The target is a toxin from Alteromonadaceae, and the sequence considered here may be a single domain of it.

Target sequence: MNRYILSNKAEEDIADIYEYSANTHSDIQAEAYLVALHEALSMLAESPNLGTSAEDIRANYFQFPVQKHMVFYKKINDNILVVRVLHQQIKYAMHFSN

Its binding site is mostly helical and is approached by a minibinder of 83 residues.

Starting binder sequence: SDPADFKLFEARNFAQSLRNSELDEDEIAEIVRGVEDANGRYIKSLEELISFLESPEAASMSASTLYRAIRRFYRILRRRRAQ

The site comprises the target's loop residues Arg3, Tyr4 and Leu6 and helical surfaces from Asn8 to Glu39, where acidic side chains mingle with hydrophobic ones. The binder faces it with helices 1 and 5. All structures and effects on binding below are computed estimates, presumably reasonable, and none is measured. Each trial makes one mutation in the working design, the best binder up to that point, and is compared with it.

Trial 1, p.Asn13Tyr, replaces a helix 1 asparagine that hydrogen-bonds to target Glu11. The variant is predicted to associate far less readily than the working design and is set aside. It cannot be placed reliably on the target, so one can only infer that a bulky ring fits poorly where a small amide meets the carboxylate.

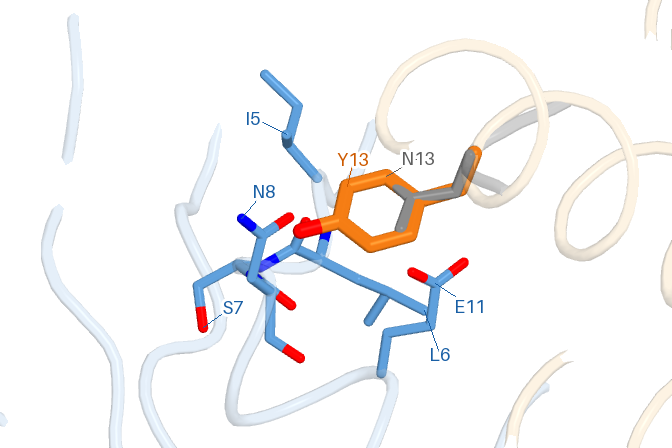
The p.Asn13Tyr variant is laid onto the earlier design's pose, with the old side chain gray, the new one orange, and target Ile5, Leu6, Ser7, Asn8 and Glu11 blue. Here and below, any dashes link polar atoms that lie close in one sampled model; the description keeps to bonds found in a majority of the models.

Trial 2, p.Tyr67Met, removes a helix 5 ring that rests against target Ile14, Ala15, Tyr18 and Leu34. The computed binding is far looser, and the tyrosine stays. No dependable bound arrangement emerges; in this sequence, the ring presumably supplies packing needed to hold the binder in place.

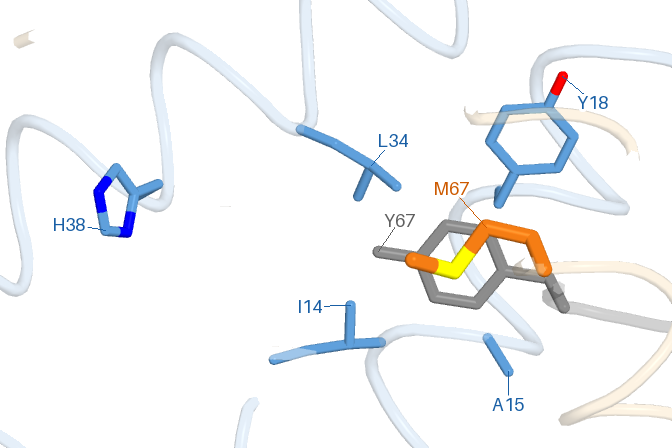
The p.Tyr67Met mutation is shown with target Ile14, Ala15, Tyr18, Leu34 and His38.

In trial 3, p.Ser64Arg lengthens a helix 5 side chain that only grazes target Tyr18. The variant is expected to bind more strongly and becomes the working design. The arginine lies against target Tyr18 and Asp27, hydrogen-bonds to Asn23 and forms a salt bridge with Asp27. Its reach and positive charge appear to outweigh the loss of a backbone hydrogen bond between binder Phe14 and target Glu11.

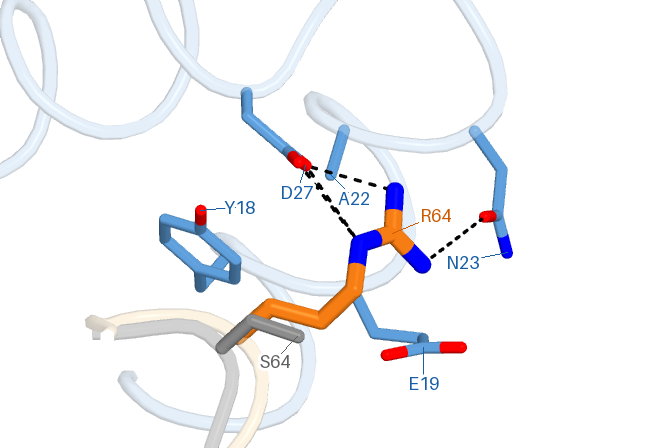
The p.Ser64Arg mutation is shown with target Tyr18, Glu19, Ala22, Asn23 and Asp27.

Trial 4, p.Pro3Leu, changes a proline early in helix 1 that touches target Val35. The modelled consequence for complex formation is a gain, and the mutation is carried forward. Leucine reaches target Glu31 as well as Val35, and this broader packing may explain the result. Other binder residues also shift: Asn13 meets target Leu6 and Phe14 regains its backbone bond, while Glu10 loses both its hydrogen bond to target His38 and its close approach to Glu11.

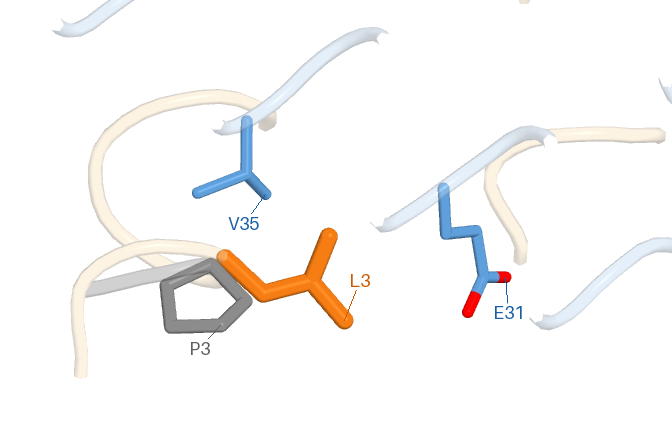
The p.Pro3Leu mutation appears beside target Glu31 and Val35.

Trial 5, p.Asp2Lys, reverses the charge of a binder loop residue that now lies near the similarly charged target Glu39. The predicted effect on binding is about neutral, so aspartate remains. Lysine forms a salt bridge with Glu39 and touches Val35, but binder Asn13 loses its contacts with target Leu6 and Glu11, and binder Phe9 leaves target His38. The gains and losses may cancel.

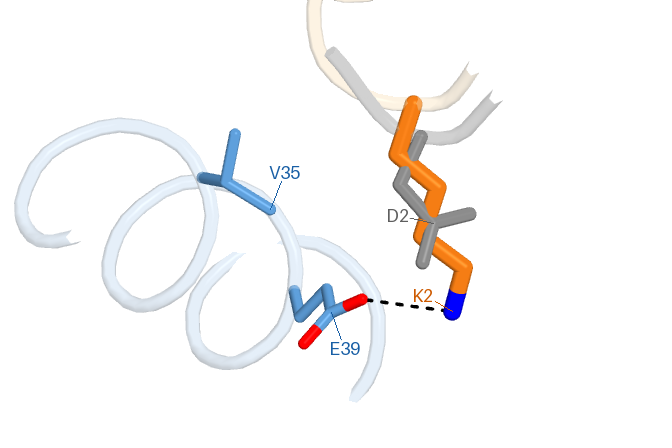
The p.Asp2Lys mutation appears beside target Val35 and Glu39.

In trial 6, p.Arg71His replaces a helix 5 arginine that lies against target Ala15 and forms salt bridges with Asp16 and Glu19. The variant is predicted to bind worse and is not kept. Histidine makes only a hydrogen bond to Asp16. Being shorter and mostly uncharged, it probably cannot span this acidic patch.

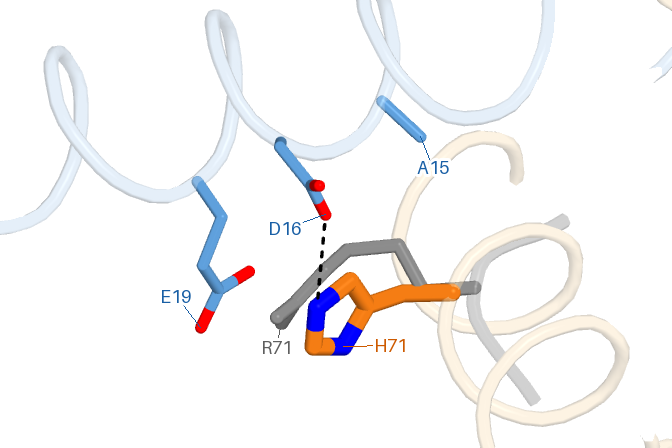
Target Ala15, Asp16 and Glu19 are drawn around p.Arg71His.

Trial 7, p.Ser17Thr, adds a methyl group to a helix 1 serine that hydrogen-bonds to target Glu11. The variant is computed to associate less readily, and serine is retained. Threonine merely brushes target Asn8 and Glu11, which suggests that branching keeps its hydroxyl from the orientation the bond requires.

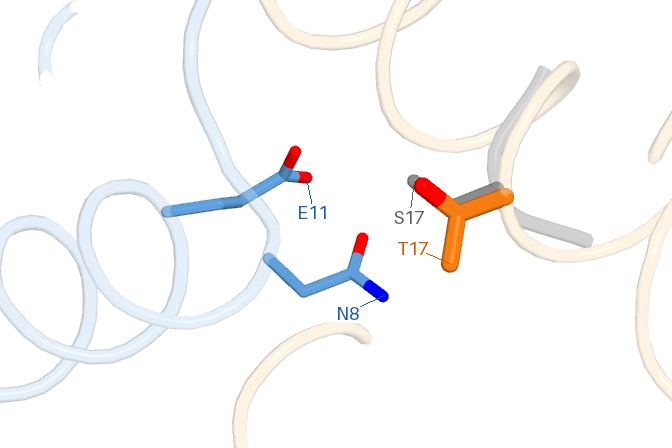
Target Asn8 and Glu11 are drawn beside p.Ser17Thr.

Trial 8, p.Ala63Tyr, enlarges a helix 5 alanine in contact with target Tyr18 and Glu31. The expected binding is looser, leaving the working design unchanged. Tyrosine keeps those neighbours and adds Leu34, so its own contacts do not explain the decline. Binder Glu10 again approaches the like charge of target Glu11, perhaps because the ring alters how the helices settle.

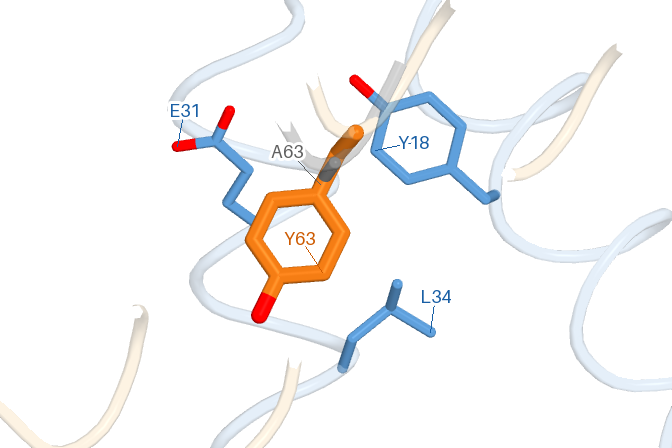
The p.Ala63Tyr mutation is shown with target Tyr18, Glu31 and Leu34.

In trial 9, p.Arg64Leu replaces the arginine that currently pairs with target Asp27 and meets Tyr18 through packing and a backbone hydrogen bond. The variant is predicted to bind far less strongly and is dropped. Its placement is too uncertain for contacts to be assigned. Since arginine outperforms both serine and leucine here, a long, positive side chain able to reach Asp27 is probably what matters.

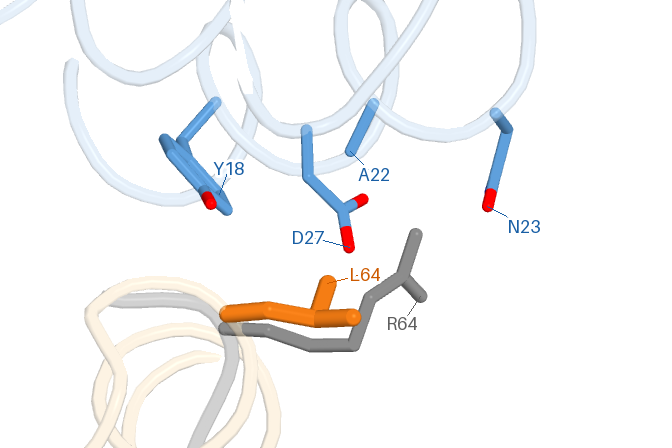
The p.Arg64Leu mutation is shown with target Tyr18, Ala22, Asn23 and Asp27.

Trial 10, p.Glu10Met, exchanges a helix 1 glutamate that makes only glancing contact with target Tyr4, Leu6, Glu11 and Ile14. The computed result is a large gain in complex formation, and the variant becomes the working design. Methionine settles against Leu6 and Ile14, plausibly covering a hydrophobic patch while removing a negative charge near Glu11. Elsewhere, binder Phe9 gains contact with target Arg3, binder Tyr74 bonds to the backbone of target Asn8, and binder Tyr67 no longer touches target Ile14.

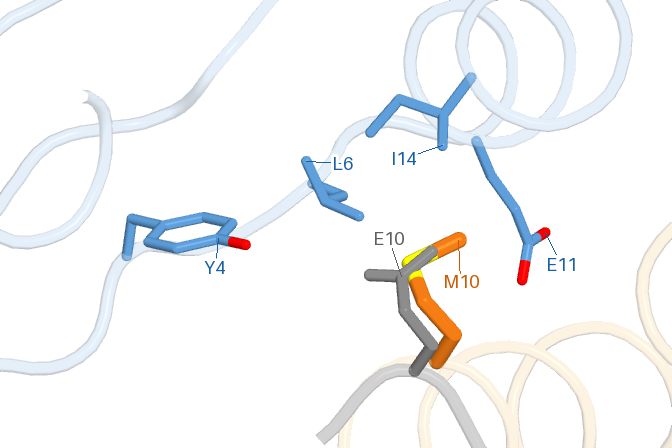
Target Tyr4, Leu6, Glu11 and Ile14 are drawn around p.Glu10Met.

Trial 11 repeats p.Tyr67Met, with the tyrosine now resting on target Ala15, Tyr18 and Leu34. The predicted effect on binding is favorable, and the mutation is adopted. Methionine retains Ala15 and Tyr18, while binder Phe6 reaches target Ile14 and binder Asp5 gains a salt bridge to target Arg3 and a hydrogen bond to His38. The same mutation gives a large predicted loss in trial 2, so its value depends on context. With p.Pro3Leu/p.Glu10Met/p.Ser64Arg in place, the ring may be dispensable, and a slimmer side chain may let helix 1 seat better. No one of those mutations can be singled out as the cause.

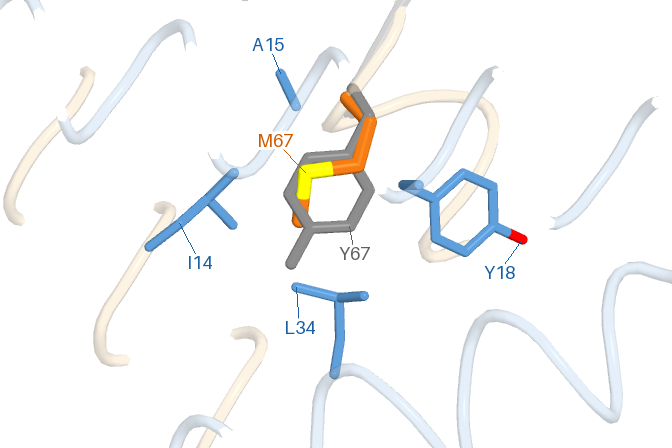
The p.Tyr67Met mutation appears with target Ile14, Ala15, Tyr18 and Leu34.

In trial 12, p.Arg68Tyr replaces a helix 5 arginine that forms a salt bridge with target Glu19. The variant is expected to bind about as well and is not carried forward. Tyrosine lies against target Tyr18 and Glu19, while binder Arg71 also loses its bridge to Glu19. Packing seems to be traded evenly for charge pairing.

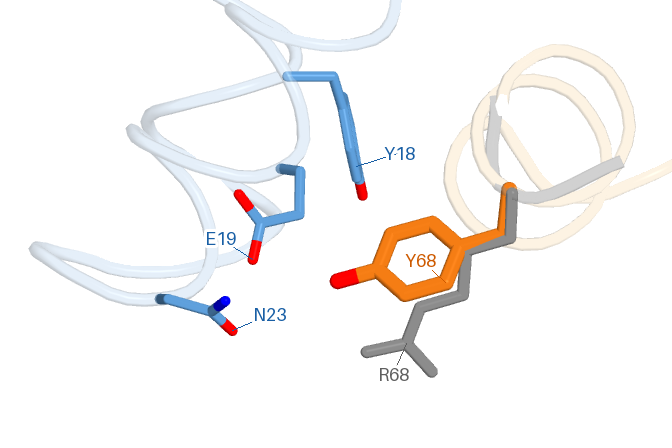
The p.Arg68Tyr mutation appears with target Tyr18, Glu19 and Asn23.

Trial 13, p.Asp2Ser, neutralizes the binder's loop aspartate, which now scarcely reaches target Val35 and Glu39. The variant is modelled to associate about as readily, and the working design stands. Serine hydrogen-bonds to Glu39, but such a bond at a presumably mobile chain end may be worth little.

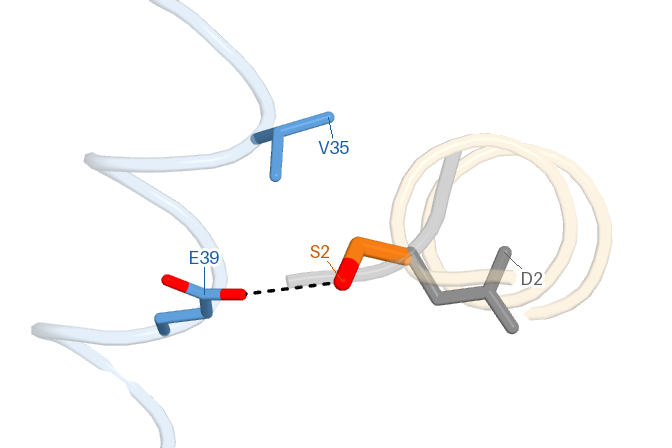
Target Val35 and Glu39 are drawn beside p.Asp2Ser.

Trial 14, p.Tyr74Lys, replaces a helix 5 tyrosine that lies across target Asn8, Glu11 and Glu12, hydrogen-bonding to Glu11 and the Asn8 backbone. Predicted binding is far looser, and tyrosine is kept. Lysine still contacts these residues and even forms a salt bridge with Glu11, but binder Asp5 loses target Arg3 and His38, and binder Phe9 also leaves Arg3. The rigid ring may fix the binder's orientation in a way that complementary charge cannot.

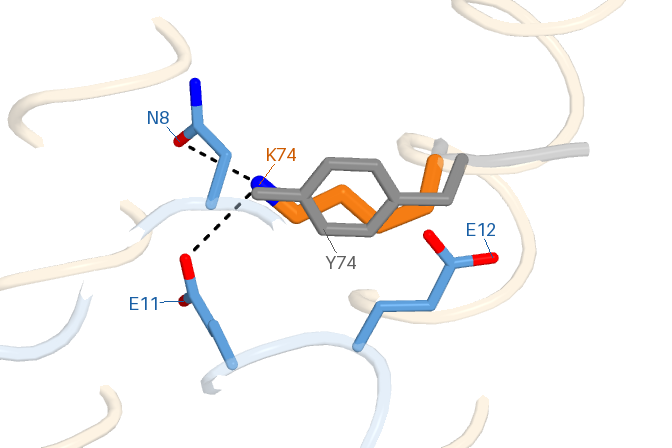
The p.Tyr74Lys mutation is shown with target Asn8, Glu11 and Glu12.

In trial 15, p.Phe9Glu puts an acid in place of a helix 1 ring that contacts target Arg3, Tyr4, Leu6 and His38. The modelled consequence for complex formation is a loss, so phenylalanine remains. Glutamate touches only Tyr4, binder Asp5 loses its polar partners, and binder Arg12 comes near the like charge of target Arg3. This surface apparently prefers broad nonpolar cover.

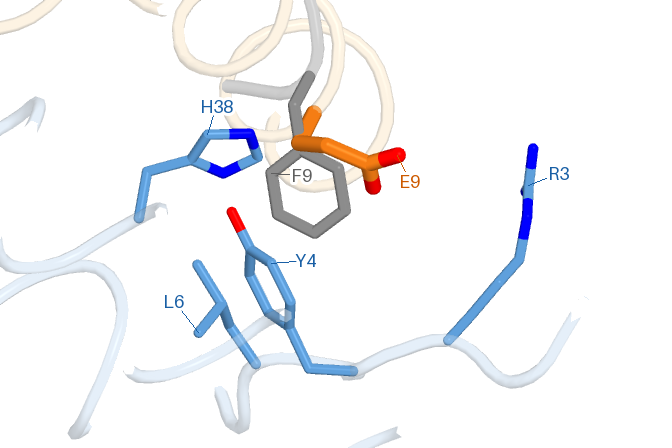
Target Arg3, Tyr4, Leu6 and His38 are drawn around p.Phe9Glu.

Trial 16, p.Ala63Gly, removes the helix 5 methyl group that touches target Tyr18. The computed effect on binding is roughly neutral, and alanine stays. Glycine hardly meets target Tyr18 or Glu31, so the methyl contact probably contributes little. Together with trial 8, this suggests that small size matters more here than packing.

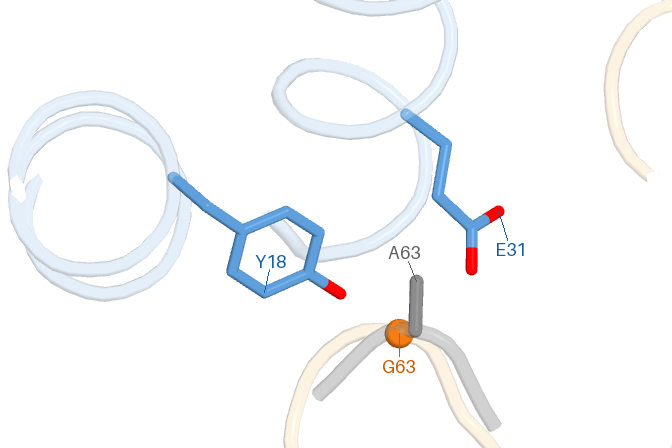
The p.Ala63Gly mutation appears beside target Tyr18 and Glu31.

The best design of the series is p.Pro3Leu/p.Glu10Met/p.Ser64Arg/p.Tyr67Met. It is predicted to bind far better than the starting binder, and its interface is modelled with confidence.

Final binder sequence: SDLADFKLFMARNFAQSLRNSELDEDEIAEIVRGVEDANGRYIKSLEELISFLESPEAASMSARTLMRAIRRFYRILRRRRAQ

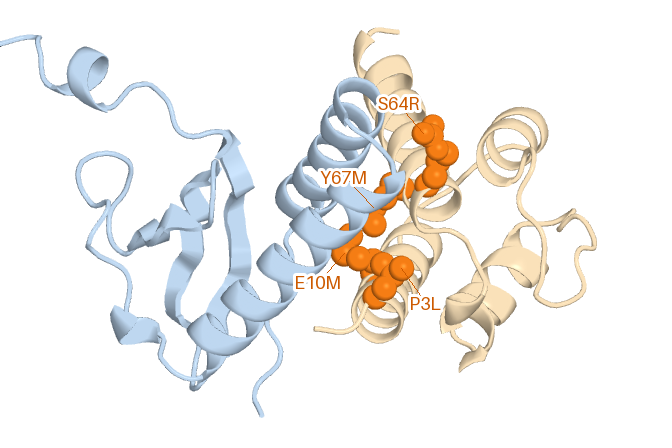
The whole final complex is shown with the target pale blue, the binder pale orange, and the side chains that differ from the start as orange spheres.

The predictions favor a binder that covers the target's hydrophobic surface and complements the acids around it. On helix 1, this means Leu3 against target Glu31 and Val35, Phe6 against Ile14, Leu34 and His38, an aromatic Phe9 over the target's N-terminal loop, and a nonpolar Met10 on Leu6 and Ile14. The small polar binder residues Asn13 and Ser17 hydrogen-bond to target Glu11. On helix 5, the predictions favor Tyr74 across target Asn8, Glu11 and Glu12, Arg64 reaching Asp27, and Arg71 spanning Asp16 and Glu19. Binder Ile70 and Arg78 also contact the target but are untested. Position 63 is best kept small, and methionine is preferred at 67 only in the background of the other retained mutations, whereas positions 2 and 68 tolerate the substitutions tried.

The changes to avoid, according to the predictions, are acids at binder positions 9 and 10, bulky rings at 13 and 63, branching at 17, loss of arginine at 64 or 71, and lysine in place of the ring at 74. An added contact or salt bridge does not by itself improve predicted binding, and each should be weighed against what the rest of the interface gives up.